Scientist: The target is a bacterial fucose isomerase, possibly just one domain of it. What is the site like?

Colleague: It is mostly helices and loops, mixing aromatic, polar and charged side chains. Every structure and outcome here is a computed prediction, unconfirmed by experiment.

Scientist: The target sequence is: MLKKINPLITPELMKILMEMGHTDEIVFSDRNFPAVSHAQRLVRYPGVGIQELLRAVLEYFPIDYATDTPAVVMRIPADSDYTGNIQGEYKALLDEFHEKPVQFEQLDRWDFYDRAGRAFAVVATGETARFANLILRKGIVR

The starting 82-residue minibinder, our first parent, is: HPLTRAEMLEAARQRILALPEAEAQRVASAFFGLPLPGRERRGKRLSPEQLEELAAQFRGTVRDLADSEIAEFLRRVLGIDV

The two are predicted to dock like this:
Amino acid sequence: MLKKINPLITPELMKILMEMGHTDEIVFSDRNFPAVSHAQRLVRYPGVGIQELLRAVLEYFPIDYATDTPAVVMRIPADSDYTGNIQGEYKALLDEFHEKPVQFEQLDRWDFYDRAGRAFAVVATGETARFANLILRKGIVR
Amino acid sequence: HPLTRAEMLEAARQRILALPEAEAQRVASAFFGLPLPGRERRGKRLSPEQLEELAAQFRGTVRDLADSEIAEFLRRVLGIDV
């Protein structure tokens, strides 16, 4: 371990975060997301939830300032029986670290999967909540 | 007449079974997260244990899909009108 580095950030994840350029995207995926088939670069965190990992990442990761929608979530279909609020919890967390309120771009599941396939990396987590996948767009340090 | 969820799932199963093996594996992997065979095992059938693991993952994925998401999968990925 190093001084001042959050212990959740492994060398593999730090490498990805540092290699990403402006506007590159990173996916935080739940346990059911098909990460292996979609990931250009894959990092595994099987025992960690997305919110815990996201808080650690946001200590270092600049969210893209140039768009109102630097975060992408799956749209919850009107006919879904899902009743949770994981995406609202993400918004509160992202707003804590970002210079302005974050708005989500919402994609239907299959479009989200296509978007994830174009991302720089996928971080496959142990998150069990439904509709919990998140894509973040990297900004610049200002 | 719209298909029921059970009819949609049966249509998906029949269409996937009719695909060439490599395409069926690609579809299963891409959309349901099912394992791909290793390179050393190209062309080999899955073991009973691998089939049960795939079936368990499929049951988990389908459980979380809304009917509208299944219908879109049928249209978009399998080319089935619903």

Binder E69 touches target P77 and W110 and forms a salt bridge with R109. How does binding shift, if at all, with E69W?

Colleague: Predicted binding shifts sharply downward. The mutant has no reliable placement, probably because a bulky neutral ring replaces the charge paired with target R109.

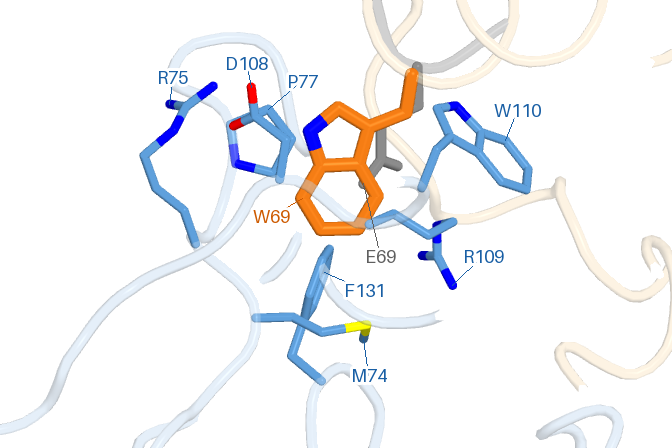
E69W laid onto the parent's pose, with the old side chain gray, the new one orange, and target residues including P77, R109 and W110 blue. Here and below, any dashes link polar atoms that lie close in one sampled model; the discussion ignores those that don't recur across predictions.

Scientist: Binder Q50, in helix 3, has no consistent target contact. Does Q50E weaken binding?

Colleague: No, predicted binding looks unaffected. Glutamate finds no lasting partner either, and the parent stays.

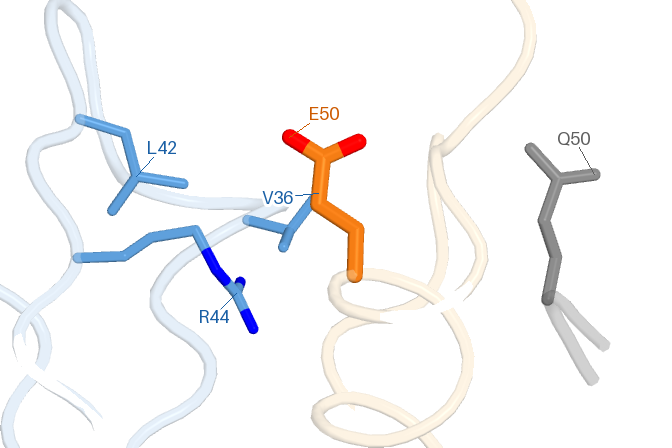
Q50E near target V36, L42 and R44.

Scientist: Binder loop residue E40 also lacks a regular partner. Is E40N an upgrade or a downgrade?

Colleague: A predicted upgrade, making this mutant the parent. Asparagine only grazes target V36 and S37, but the binder repositions. Its F32 backbone takes over from S29 in hydrogen-bonding to target S37, while its L34 and R41 settle against target S37 and H38, respectively. Removing the charge may let the loop sit closer.

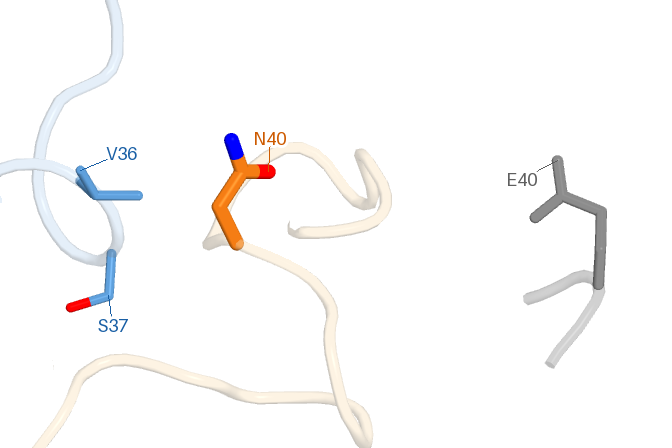
E40N near target V36 and S37.

Scientist: Binder T61, in helix 3, hydrogen-bonds to the target's N32 backbone. Which way, if either, does T61R move binding?

Colleague: Downward, in the prediction. Arginine merely brushes target P34, and the binder shifts, losing its new contacts with target S37 and H38. The long side chain probably cannot reproduce threonine's close hydrogen bond.

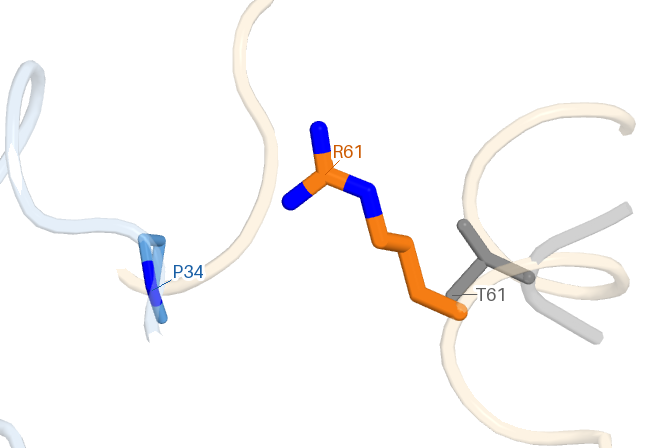
T61R near target P34.

Scientist: Binder loop residue R41 rests against target H38 and G117. Does R41Y weaken binding?

Colleague: Yes, it is predicted to. Tyrosine holds no contact, and the binder moves, losing interactions with target S37 and Q40. Arginine's flexible reach may help seat this loop.

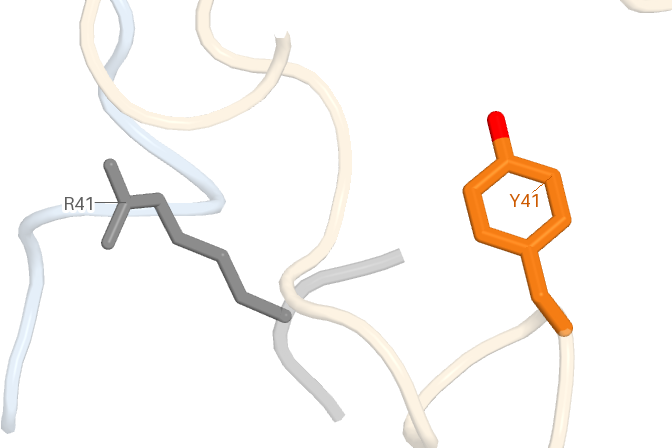
R41Y, with no target residue close enough to draw.

Scientist: Binder Q57, in helix 3, touches target N32 and hydrogen-bonds to the F33 backbone. Is Q57F a step up or down?

Colleague: A predicted step down. Phenylalanine loses these contacts, and the shifted binder gives up others at target S37 and H38. The ring's inability to make that hydrogen bond is a likely cause.

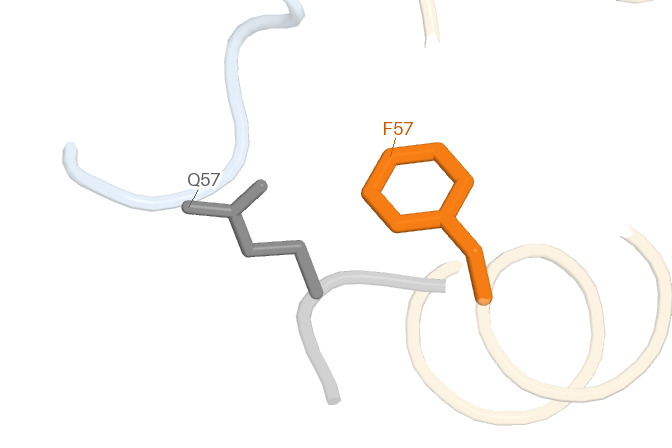
Q57F, with no target residue close enough to draw.

Scientist: Binder loop residue L34 lies against target S37. Does binding shift with L34S?

Colleague: Computed binding falls steeply, and no dependable arrangement emerges. Serine is probably too small and polar to replace leucine's packing.

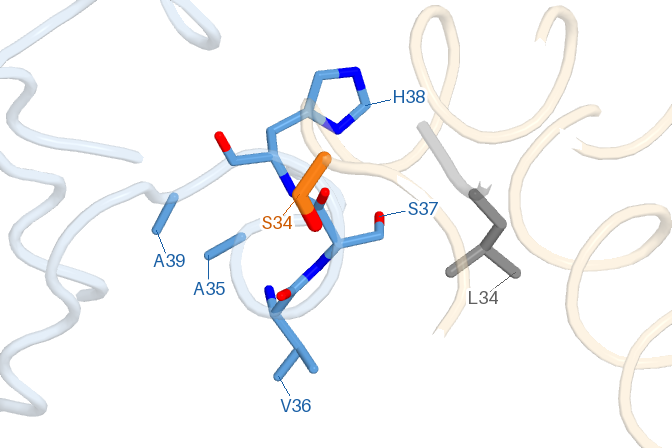
L34S laid onto the parent's pose near target S37 and H38.

Scientist: Binder loop residue A66 nestles against target P77, D79 and S80. Does A66S weaken binding?

Colleague: No, it greatly strengthens predicted binding, and this mutant becomes the parent. Serine hydrogen-bonds to target D79, suggesting that a small donor suits this carboxylate. Elsewhere, the binder's F31 backbone bonds to target W110, and binder F32 meets target P34 and Y113, although some other contacts with target S37 and W110 disappear.

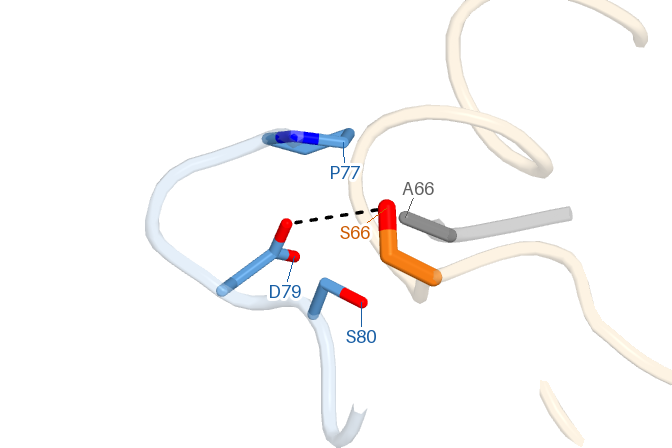
A66S near target P77, D79 and S80.

Scientist: Binder loop residue R42 hydrogen-bonds to the target's A39 backbone and touches Q40. Is R42Q an upgrade or a downgrade?

Colleague: Neither; a predicted sideways move, so the parent stays. Glutamine only skims those residues, suggesting arginine's contacts add little.

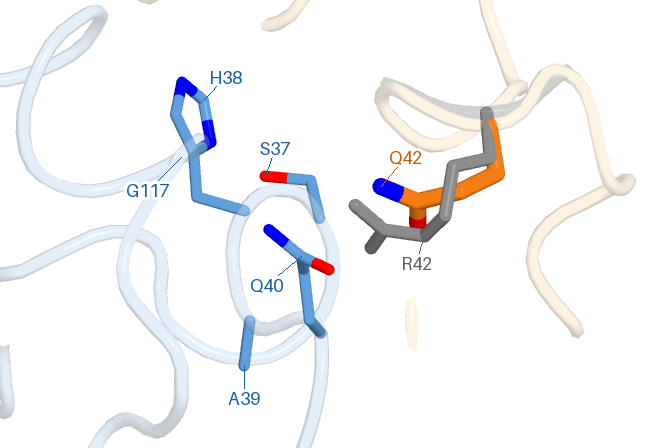
R42Q near target A39 and Q40.

Scientist: Binder Q57 now leans on both target N32 and F33, keeping its hydrogen bond. How does binding respond to Q57N?

Colleague: Modelled binding holds about level, and Q57 stays. Asparagine bonds to the target's R31 backbone instead and touches N32, F33 and P34, while binder E53 reaches target V36. Unlike phenylalanine, either amide apparently satisfies this stretch of backbone.

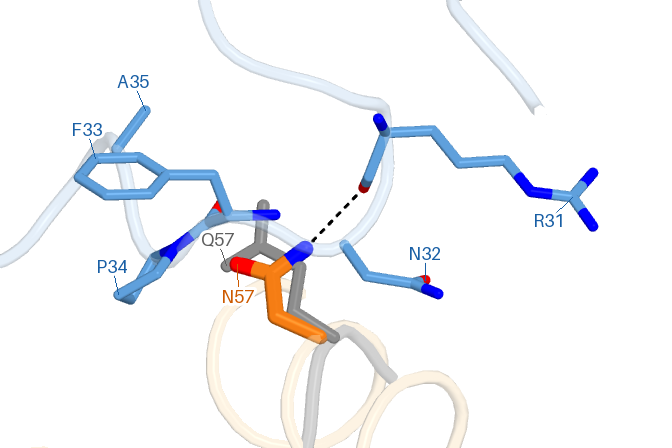
Q57N near target R31, N32, F33 and P34.

Scientist: Binder L34 now contacts target S37 and H38. Does L34R weaken binding?

Colleague: Yes, severely in the prediction, leaving the placement uncertain. Together with serine's result, this suggests a need for moderate hydrophobic bulk.

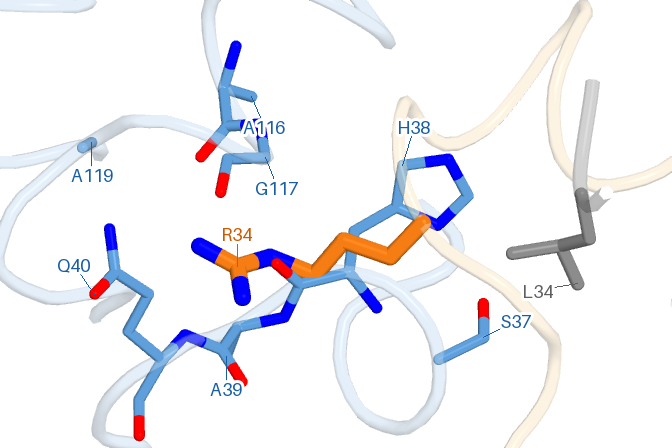
L34R laid onto the parent's pose near target S37, H38 and G117.

Scientist: Back at binder R42, which contacts target A39 and Q40, is R42T a gain or a loss?

Colleague: Neither, as computed, so the parent stays. Threonine keeps no stable contact, and binder R41 stops packing against target D114. Again, arginine seems dispensable at 42.

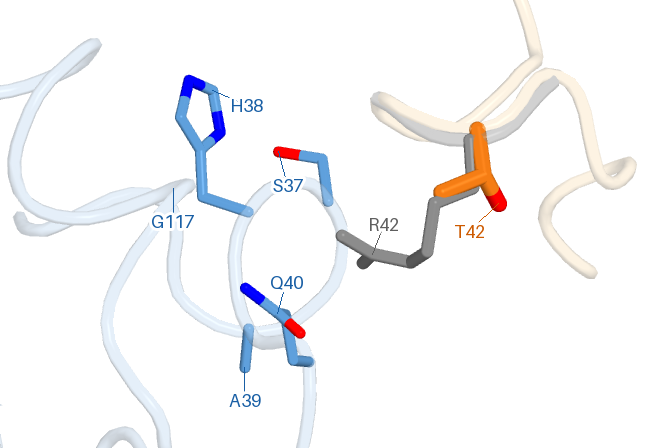
R42T near target A39 and Q40.

Scientist: Binder S68, in helix 4, hydrogen-bonds to target D79 through both backbone and side chain. How does S68Q shift binding, if at all?

Colleague: Far downward in the prediction, with no trustworthy pose. Glutamine is probably too long to preserve that compact arrangement.

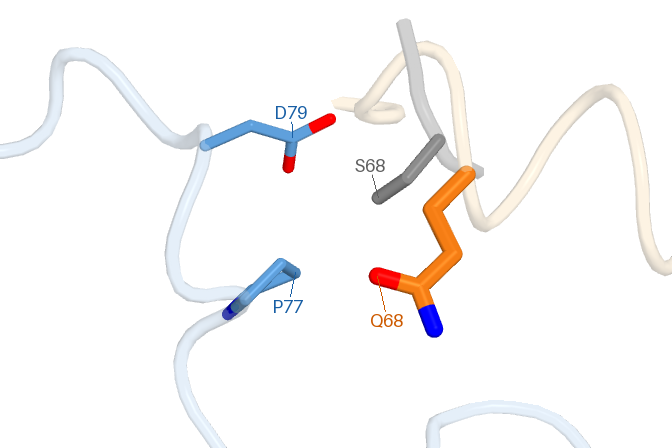
S68Q near target P77 and D79.

Scientist: Binder F31, in helix 2, presses against target W110 and Y113, and its backbone bonds to W110. Does F31M weaken binding?

Colleague: Yes, the predicted loss is large. Methionine still touches target W110 but loses Y113 and the hydrogen bond, and binder R41 no longer packs against target D114. A flat ring likely fits this aromatic patch better than a flexible chain.

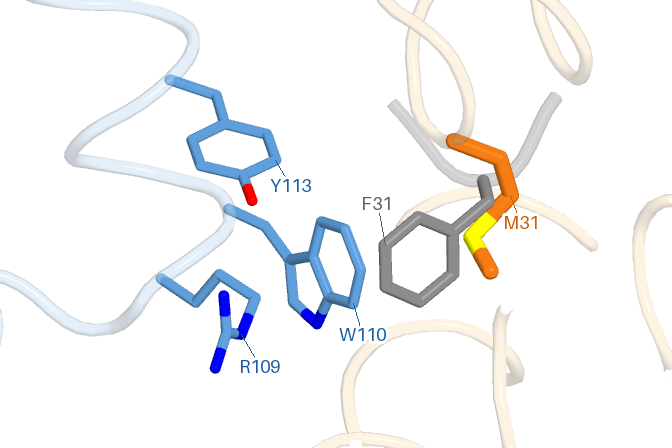
F31M near target R109, W110 and Y113.

Scientist: Binder T61 still bonds to the target's N32 backbone. Is the T61E replacement an upgrade or a downgrade?

Colleague: A major predicted downgrade, without a convincing placement. Glutamate, like arginine, is long and charged where a short hydroxyl side chain seems to fit.

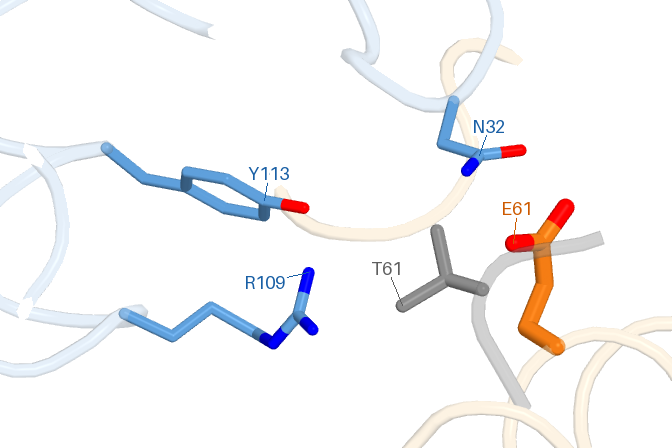
T61E near target N32, R109 and Y113.

Scientist: Binder S66 touches and hydrogen-bonds to target D79. What happens to binding with S66P?

Colleague: It is predicted to drop sharply, with no well-defined pose. Proline removes the hydroxyl, but alanine lacks one too and still docks, so proline may also distort the loop.

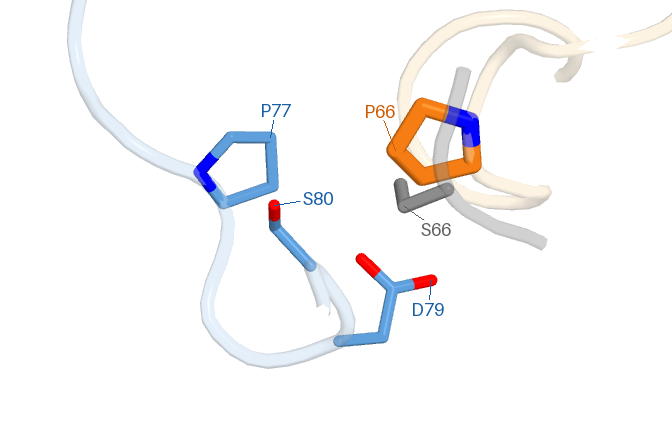
S66P near target P77, D79 and S80.

Scientist: Which design comes out best overall?

Colleague: The one carrying the E40N and A66S replacements. Its interface is confidently modelled, and its predicted binding is far better than the starting design's. Its sequence is: HPLTRAEMLEAARQRILALPEAEAQRVASAFFGLPLPGRNRRGKRLSPEQLEELAAQFRGTVRDLSDSEIAEFLRRVLGIDV

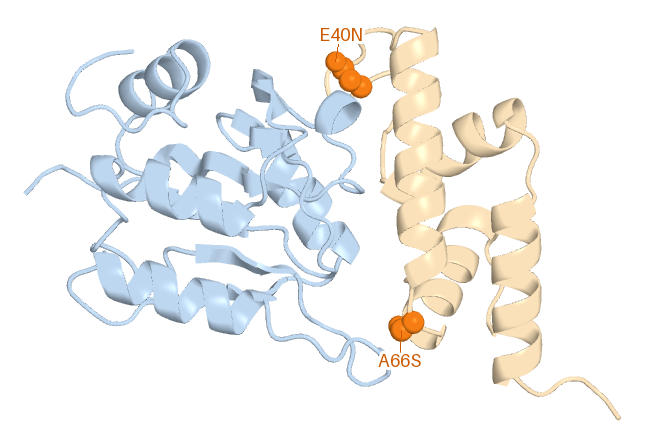
The final complex, with the target pale blue, the binder pale orange, and the E40N and A66S side chains as orange spheres.

Scientist: What does this target want from a binder?

Colleague: The predictions favor small hydroxyl side chains at binder 66 and 68 for target D79, and at binder 61 for the target's N32 backbone. They favor an aromatic ring at binder 31 against target W110 and Y113, leucine at binder 34 against target S37 and H38, and glutamate at binder 69 opposite target R109.

Elsewhere on the binder, they prefer asparagine to glutamate at 40, arginine to tyrosine at 41, and either amide to phenylalanine at 57, while 42 and 50 tolerate the replacements tried. They argue against long side chains at 61 or 68, polar ones at 34, methionine at 31, proline at 66 and tryptophan at 69.